Mutating a nanobody against an MmcQ/YjbR family protein

The target is an MmcQ/YjbR family DNA-binding protein from the Terrabacteria group.

Target sequence: MSPSDRPSSPAVWARLRAICEALPGTTHKISHGELAWSVGEGRKARQFATTWDHHHDDRNGVLFAAPPGAQEQLVAGTPDHYFRPPYYGVRGWVGMYLDVADVDWDVVELHLGDAHQHTRG

Starting nanobody, numbered sequentially along the chain: EVQLQASGGGFVQPGGSLRLSCAASGANIKFFFSGWFRQAPGKEREFVSAIGGLVGDRHYYADSVKGRFTISRDNSKNTVYLQMNSLRAEDTATYYCAWRPLGISRGEYDYWGQGTQVTVSS

Backbone model:
Amino acid sequence: MSPSDRPSSPAVWARLRAICEALPGTTHKISHGELAWSVGEGRKARQFATTWDHHHDDRNGVLFAAPPGAQEQLVAGTPDHYFRPPYYGVRGWVGMYLDVADVDWDVVELHLGDAHQHTRG
Amino acid sequence: EVQLQASGGGFVQPGGSLRLSCAASGANIKFFFSGWFRQAPGKEREFVSAIGGLVGDRHYYADSVKGRFTISRDNSKNTVYLQMNSLRAEDTATYYCAWRPLGISRGEYDYWGQGTQVTVSS
Repeated sequence: MSPSDRPSSPAVWARLRAICEALPGTTHKISHGELAWSVGEGRKARQFATTWDHHHDDRNGVLFAAPPGAQEQLVAGTPDHYFRPPYYGVRGWVGMYLDVADVDWDVVELHLGDAHQHTRG
Repeated sequence: EVQLQASGGGFVQPGGSLRLSCAASGANIKFFFSGWFRQAPGKEREFVSAIGGLVGDRHYYADSVKGRFTISRDNSKNTVYLQMNSLRAEDTATYYCAWRPLGISRGEYDYWGQGTQVTVSS
């Protein structure tokens, strides 16, 4: 299946923004061509999520901060939906594909809320 | 292999309470969206409640049970609970626990326990 056969990116990004930007104290910026969301502002900002838009592959998704053990279990348990991202993956972050037909947006919201809470401390 | 054991059903009068348990083996509850469904004779299986989260717990309820039922879990016992208060005759059903890995559609639960009967009658 080629990337052109996957769900549209603009609707996905709009929905991600709505979820992330509803979380308290969230800021955003463009970082390395991706939209990134952080808790806090300026030099004290700590990222909790970023877009994955055709980055080294033809997939679309979101990367999010996660507690220890989550990456390993999610990727092993549901590899069609989760992946270990490069770079961010060293810090335990998880990638979730959003270019599949039946994305469960309640689960996406759950992950982003958890990432926000985990990052805020 | 994931196995789910539901228990705690029984007979109770209207206004009474029951607590259902769903214990699992072969998987870590923390990485699942865990739910309760029910089916009365002659009716389709319907969603009751679900719980999930990697950091804190998120709780979901069907409108018909909000305020009366409370879902919870104990990750150390790999067990999900459904506290059912203010029970009504229409809550009579076989209750099933079901788990799905996070990221799979809500309607496609992969693992199902045996049912436990809840009967609410005078």

All structures and outcomes here are computed predictions, and experiments might show otherwise.

1. The first parent, or best design so far, is the starting nanobody. Its Leu54 rests on target Pro67 and Ala70 and has a backbone hydrogen bond with Asp114, while its Arg100 forms a salt bridge with target Asp104. Would you expect swapping leucine 54 to arginine and arginine 100 to glycine to destabilise the complex? Result: Yes, the complex is predicted to be less stable, and the parent stays. No reliable binding pose emerges. Putting charge on a nonpolar patch and removing a salt bridge could each be responsible.

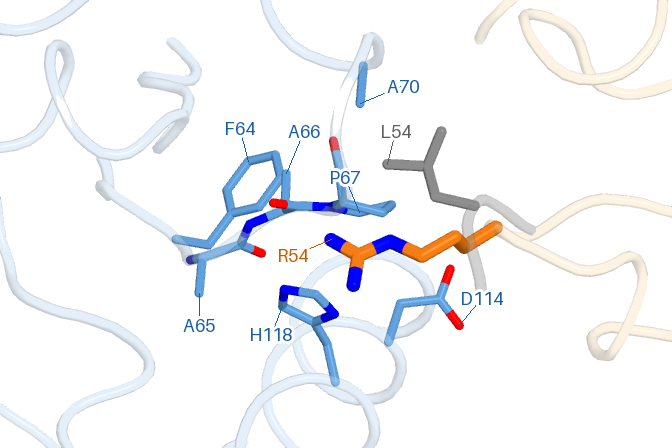
Leucine 54 to arginine, overlaid on the parent's pose near target Pro67, Ala70 and Asp114, with the old side chain gray, the new one orange and target residues blue. These views use one predicted model apiece and draw its polar contacts as dashes; only those that persist from model to model count as bonds in the text.

2. Binder Gly103 has a backbone hydrogen bond with target Tyr82, and binder Glu108 lies near the like-charged target Asp102. Where does a mutant with glycine 103 to leucine and glutamate 108 to aspartate land relative to the parent? Result: About level in the prediction, so the parent stays. Leu103 lies against target Thr78 and Tyr82, Asp108 makes no lasting contact, and binder Phe33 reaches target Leu110. Binder Ile104 loses target Thr78 and binder Arg106 its hydrogen bond with target Asp104, perhaps cancelling the gains.

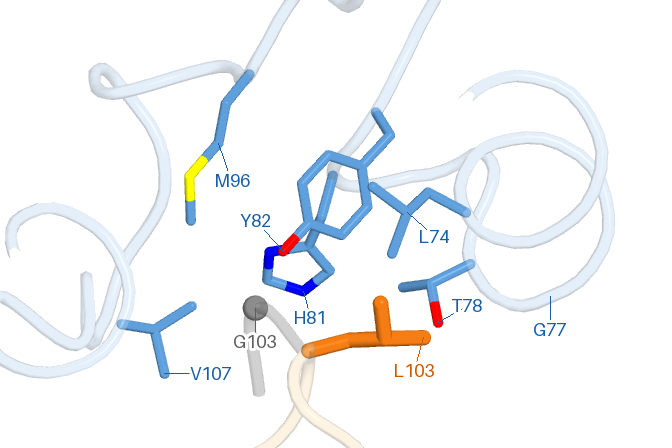
Glycine 103 to leucine, with target Thr78, His81 and Tyr82.

3. Binder Gly53 grazes target Leu110 and Asp114. Binder Arg106 has a salt bridge with target Asp106 and a backbone hydrogen bond with target Asp104. Does swapping glycine 53 to alanine and arginine 106 to lysine impair binding? Result: Yes, predicted binding is impaired, and the parent stays. The mutant cannot be placed with confidence. Lysine keeps the charge, so the loop may instead depend on glycine's small size or flexibility at 53, though this pair cannot establish that.

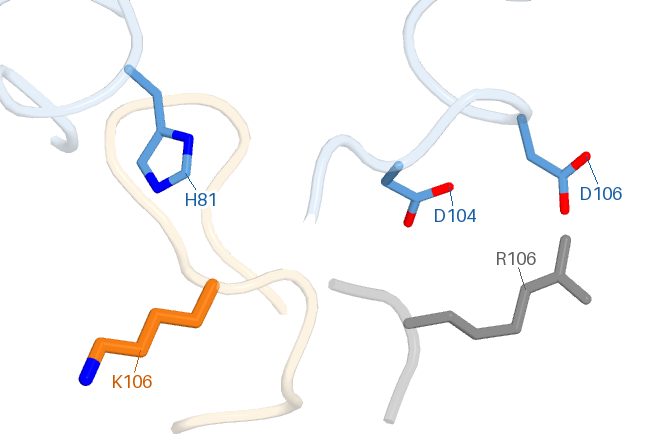
Arginine 106 to lysine, overlaid on the parent's pose near target His81, Asp104 and Asp106.

4. Binder Leu54 sits on target Pro67 and Ala70. Binder Leu102 nestles against target Leu74, Leu110 and His111, with a backbone hydrogen bond to Tyr82. Can you tell whether leucine 54 to arginine with leucine 102 to methionine improves affinity? Result: No, predicted affinity drops, and the parent stays. The pose is uncertain. Arg54 now appears in two weaker mutants, making it a suspect, but flexible methionine may also fit less well than branched leucine.

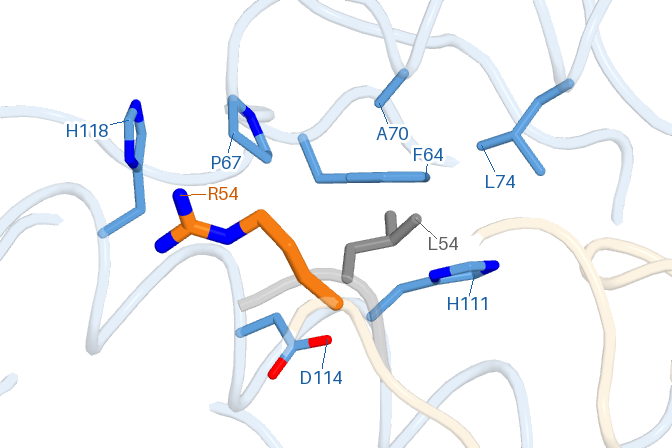
Leucine 54 to arginine, overlaid on the parent's pose near target Pro67, Ala70, Leu74 and His111.

5. Binder Gly56 brushes target Asp114 and Gln117, and binder Ser105 brushes target Asp102 and Asp104. Would glycine 56 to glutamate and serine 105 to proline strengthen the grip? Result: No, predicted binding stays roughly where it was, and the parent is kept. Glu56 meets target Gln117, and Pro105 meets target His81. The salt bridges of binder Arg100 and Arg106 disappear, as does binder Leu102's contact with target His111, so gains and losses seem to balance.

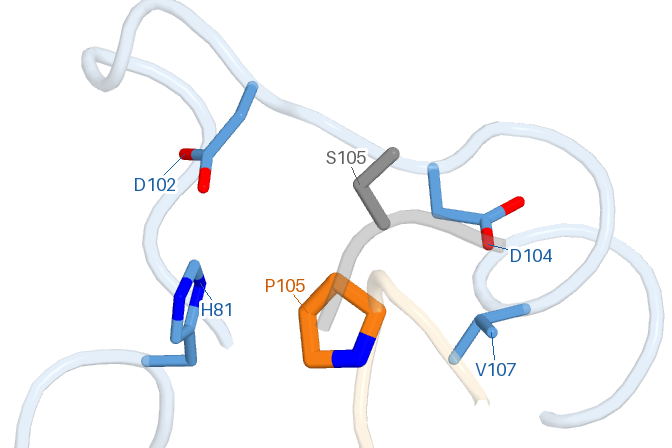
Serine 105 to proline, with target His81, Asp102 and Asp104.

6. Binder Gly53 lies at the edge of target Leu110 and Asp114, and binder Arg58 leans on Leu110. Does swapping glycine 53 to arginine and arginine 58 to leucine reduce affinity? Result: Yes, computed affinity seems to decrease, and the parent stays. No dependable pose is found. A long side chain may distort the loop at 53, while Leu58 gives up a positive charge near an acidic helix.

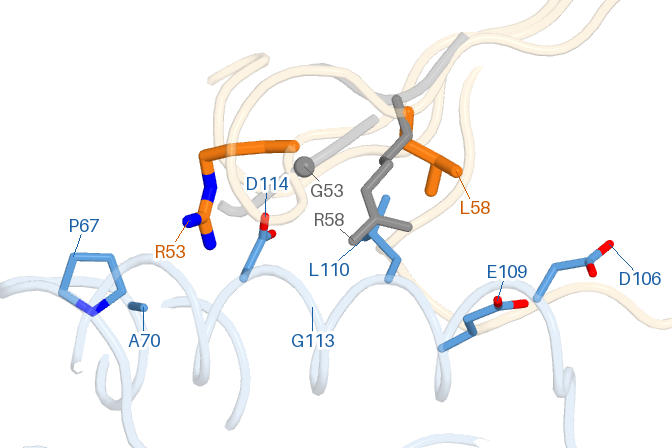
Glycine 53 to arginine and arginine 58 to leucine, overlaid on the parent's pose near target Glu109, Leu110 and Asp114.

7. Binder Gly53 skims target Leu110 and Asp114, and neighbouring Leu54 covers target Pro67 and Ala70. Would you expect glycine 53 to lysine and leucine 54 to isoleucine to destabilise the complex? Result: Yes, the modelled complex is likely destabilised, and the parent stays. The binder finds no convincing position. Suspicion of Gly53 swaps grows, although isoleucine's branching close to the backbone could also strain the loop.

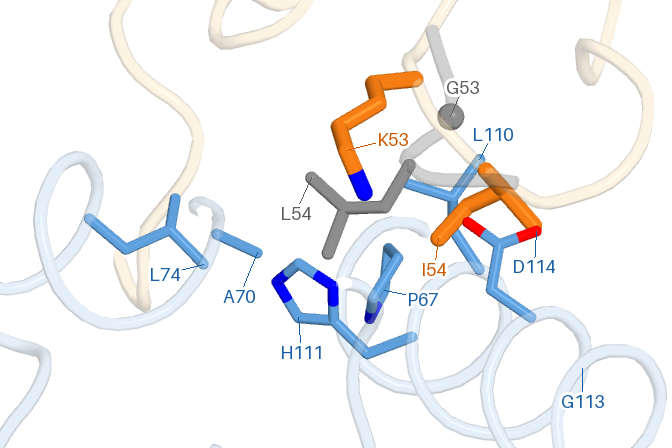
Glycine 53 to lysine and leucine 54 to isoleucine, overlaid on the parent's pose near target Pro67, Ala70, Leu110 and Asp114.

8. Binder Arg100 pairs with target Asp104, and binder Arg106 engages target Asp104 and Asp106. Where does the mutant with arginine 100 to lysine and arginine 106 to lysine land? Result: Above the parent in the prediction, so it becomes the new parent. Lys100 keeps the salt bridge. Lys106 lies along target Asp102 and Asp104, bonding backbone to backbone with Asp102. Binder Ile104 gains target His81 and Tyr82, and binder Phe33 gains Leu110. Binder Phe31, Leu54 and Gly103 lose contacts with target Gly69, Ala70 and Tyr82, respectively. The lysines may let the CDR3 loop settle better while keeping its charge. Lys106 is tolerated here, which points toward Ala53 as the trouble in mutant 3.

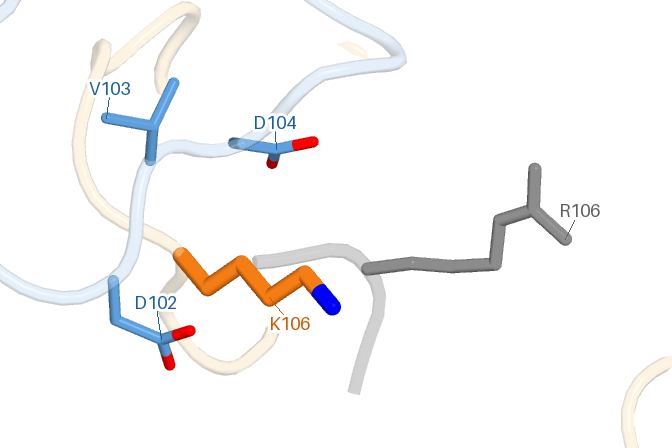
Arginine 106 to lysine near target Asp102, Val103 and Asp104, with the earlier binder overlaid on the mutant's pose.

9. Binder Gly52 only just reaches target Leu110. Does swapping glycine 52 to aspartate impair binding? Result: Yes, predicted binding suffers, and the parent stays. Asp52 presses on target Leu110, and binder Leu102 loses its hydrogen bond with target Tyr82. A carboxylate is probably costly to shield from water against a leucine.

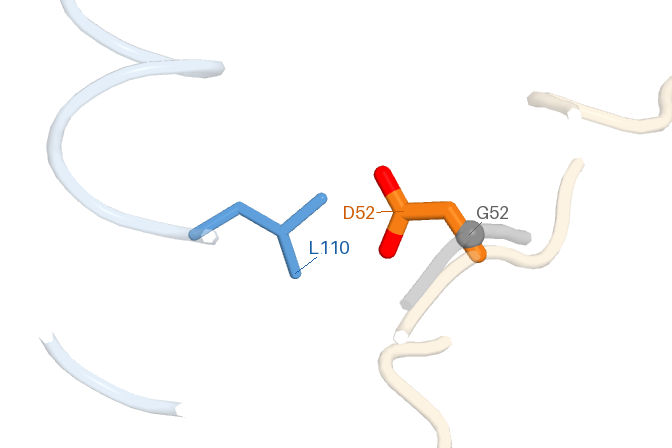
Glycine 52 to aspartate, with target Leu110.

10. Binder Gly53 is still lightly touching target Leu110 and Asp114, and binder Arg58 rests on Leu110. Can you tell whether glycine 53 to arginine with arginine 58 to tyrosine improves affinity? Result: No, predicted affinity drops sharply, and the parent stays. There is no trustworthy pose. As in mutant 6, either bulk at 53 or the loss of Arg58 could be to blame.

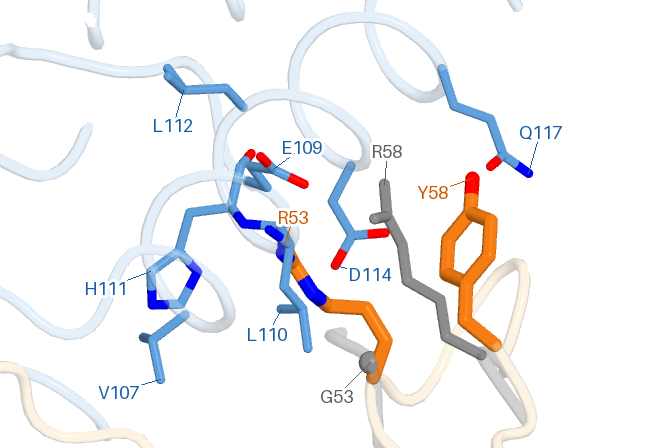
Glycine 53 to arginine and arginine 58 to tyrosine, overlaid on the parent's pose near target Glu109, Leu110 and Asp114.

11. Binder Gly107, in CDR3, has no consistent contact with the target. Would swapping glycine 107 to serine strengthen the grip? Result: Yes, predicted binding strengthens, and this mutant becomes the parent. Ser107 also stays clear of the target, so contacts do not explain the gain. Serine may restrict the loop's flexibility.

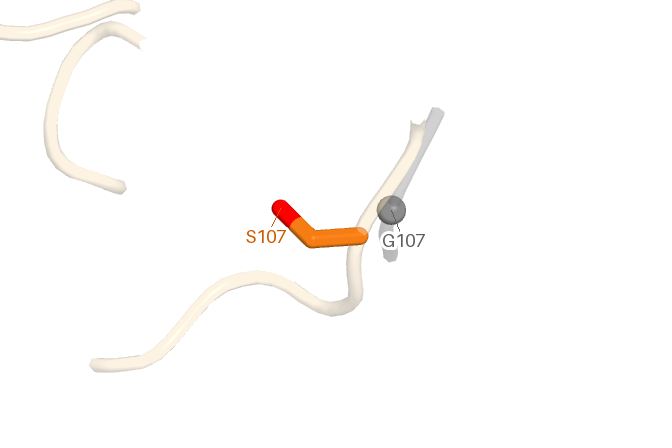
Glycine 107 to serine, with no target residue near enough to draw.

12. Binder Gly52 grazes target Leu110, and binder Pro101 now only brushes target Thr78. Does swapping glycine 52 to alanine and proline 101 to histidine reduce affinity? Result: No, predicted affinity rises greatly, and both swaps enter the parent. Ala52 still touches Leu110 only lightly, while His101 settles against target Gly77. A helical glycine leaves room for a ring to lie close, and alanine may steady CDR2 without aspartate's charge. Neither swap can take the credit alone.

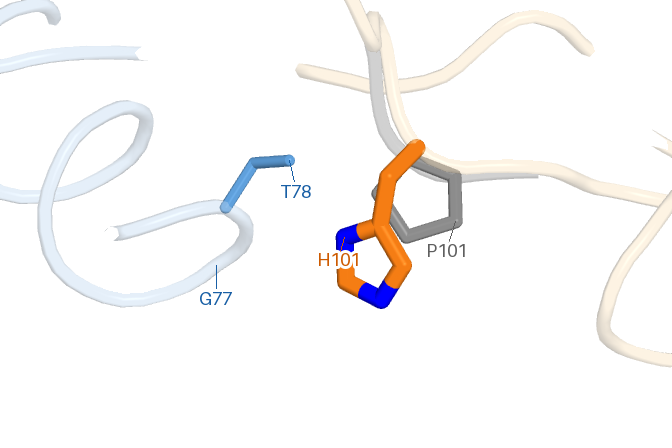
Proline 101 to histidine, with target Gly77 and Thr78.

13. Binder Gly56 skims target Asp114, and binder Gly103 lightly touches target Thr78, His81, Tyr82, Asp104 and Val107. Would you expect glycine 56 to leucine and glycine 103 to alanine to destabilise the complex? Result: No, the complex is predicted to be more stable, and this mutant is the new parent. Leu56 lies against target Gln117, while Ala103's contacts remain light. Binder Leu56 and Val55 both gain backbone hydrogen bonds with target Asp114, and binder Arg58 bonds to the backbone of Leu110. CDR2 seems better seated, though either swap may contribute.

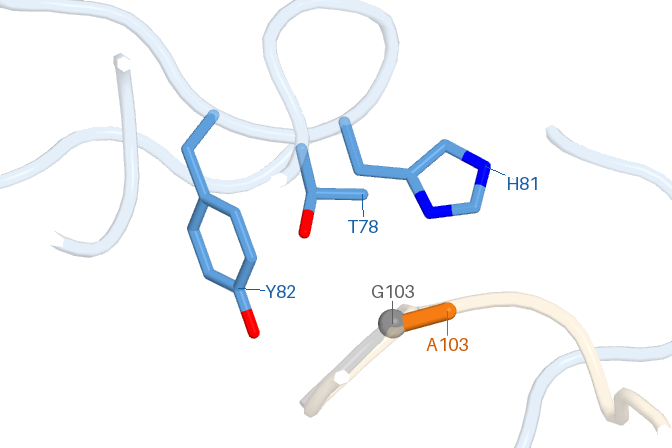
Glycine 103 to alanine, with target Thr78, His81 and Tyr82.

14. Binder Leu102 rests on target Leu74 and keeps its backbone hydrogen bond with Tyr82. Where does the leucine 102 to aspartate mutant land? Result: Far below the parent in the prediction, so it is dropped. No pose is predicted with confidence. This lone swap suggests that the largely nonpolar surface around target Leu74 needs a hydrophobic partner and tolerates buried charge poorly.

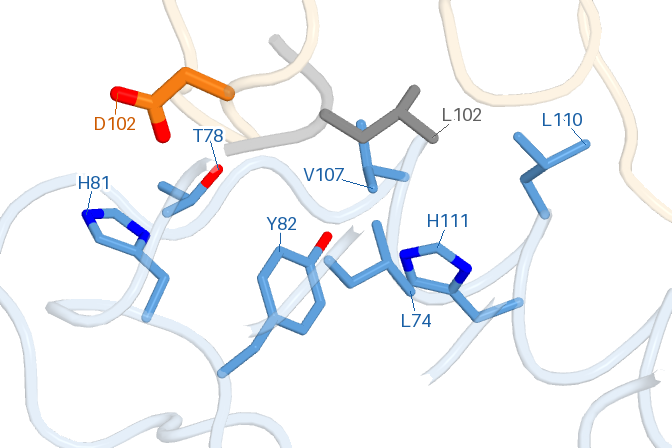
Leucine 102 to aspartate, with target Leu74, Tyr82, Val107 and Leu110.

15. Binder Leu54 and Val55 both have backbone hydrogen bonds with target Asp114, and Val55 also sits against Pro67, Asp114 and Gln117. Does swapping leucine 54 to methionine and valine 55 to histidine impair binding? Result: Yes, modelled binding is impaired, and the parent stays. Both bonds survive, and Met54 reaches target Pro67, Ala70, Leu74 and His111. However, His55 leaves Pro67, binder Arg58 loses its bond to target Leu110, and binder Lys100 loses its salt bridge. The extra packing may come at the price of shifting the binder.

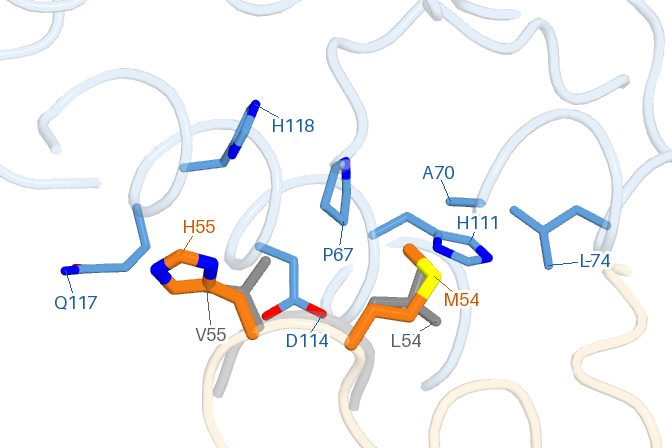
Leucine 54 to methionine and valine 55 to histidine, with target Pro67, Ala70, Asp114 and Gln117.

16. Binder Gly53 grazes target Leu110 and Asp114. Binder Ile104 fits among target His81, Tyr82, Met96 and Val100, with backbone hydrogen bonds to His81 and Asp104. Can you tell whether glycine 53 to methionine with isoleucine 104 to alanine improves affinity? Result: No, predicted affinity falls steeply, and the parent stays. Met53 finds no steady partner, and Ala104 keeps its bonds but loses Tyr82 and Val100. Binder Ala52 and Leu54 gain packing on target Leu110, yet Leu54's and Arg58's hydrogen bonds and Lys100's salt bridge go. An underfilled pocket and a displaced CDR2 are both plausible causes.

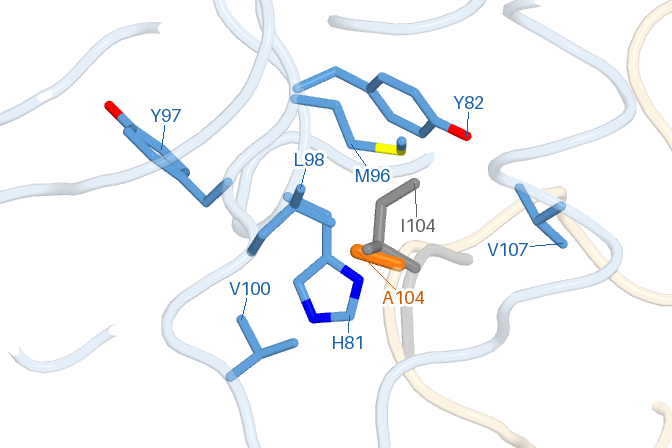
Isoleucine 104 to alanine, with target His81, Tyr82, Met96 and Val100.

17. Binder Leu54 bonds through its backbone to target Asp114, and binder Ile104 occupies the pocket by target Tyr82, Met96 and Val100. Would leucine 54 to tryptophan and isoleucine 104 to glutamate strengthen the grip? Result: No, the predicted grip is much weaker, and the parent stays. The pose becomes unreliable. Glutamate probably suits this hydrophobic pocket poorly, and tryptophan may be too bulky at 54.

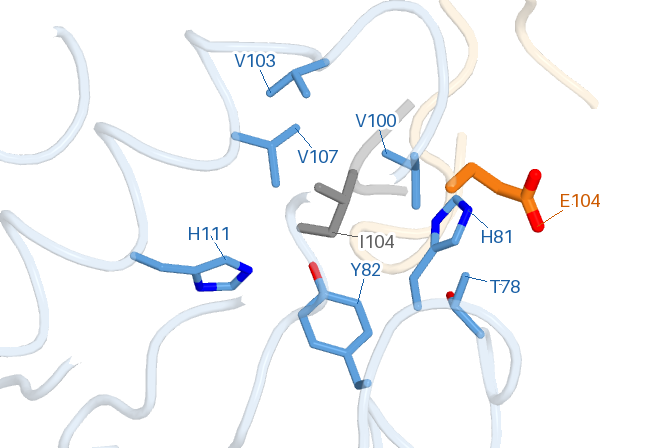
Isoleucine 104 to glutamate, overlaid on the parent's pose near target His81, Tyr82, Val100 and Val107.

18. Binder Arg58 lies on target Leu110, bonds to its backbone and forms a salt bridge with Asp114. Does swapping arginine 58 to proline reduce affinity? Result: Yes, predicted affinity falls markedly, and the parent stays. Pro58 still touches Leu110 but makes neither polar interaction. Those interactions probably matter, although proline may also distort the binder's backbone.

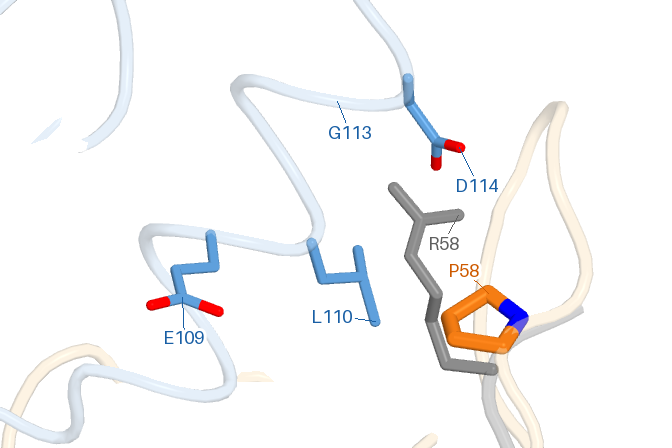
Arginine 58 to proline, with target Glu109, Leu110, Gly113 and Asp114.

The best design overall is mutant 13, with a confidently modelled interface and predicted binding far better than at the start. It carries Ala52, Leu56, Lys100, His101, Ala103, Lys106 and Ser107.

Final sequence: EVQLQASGGGFVQPGGSLRLSCAASGANIKFFFSGWFRQAPGKEREFVSAIAGLVLDRHYYADSVKGRFTISRDNSKNTVYLQMNSLRAEDTATYYCAWKHLAISKSEYDYWGQGTQVTVSS

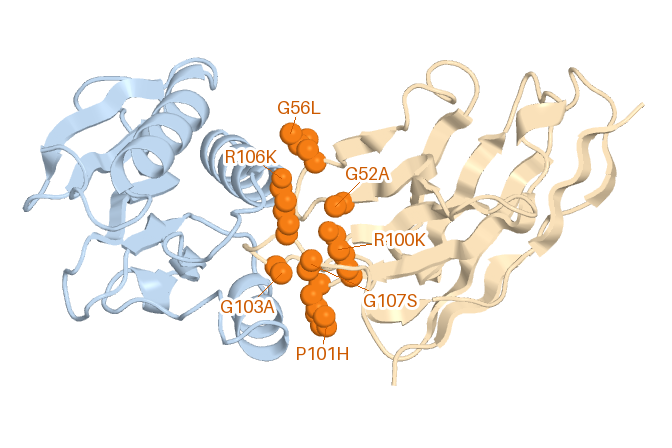
The whole final complex, with the target pale blue, the binder pale orange and side chains that differ from the start as orange spheres.

What does this target want from a binder? The predictions favor hydrophobic side chains in CDR3, with Leu102 against target Leu74 and Ile104 among target His81, Tyr82, Met96 and Val100. Beside them, they favor binder Lys100 and Lys106 along the acidic loop bearing target Asp102 and Asp104. In CDR2, they favor Leu54, Val55 and Leu56 offering backbone hydrogen bonds to target Asp114, with Arg58 engaging both Asp114 and Leu110. Binder Ser107 helps on its own, while Ala52 with His101 and Leu56 with Ala103 help as pairs.

The predictions argue against aspartate at binder positions 52 and 102 and proline at 58. Every mutant that replaces binder Gly53, Leu54 or Ile104 also fares worse, although each carries a second swap. Extra packing is not enough by itself, and tends to bring no predicted gain when existing hydrogen bonds or salt bridges are lost.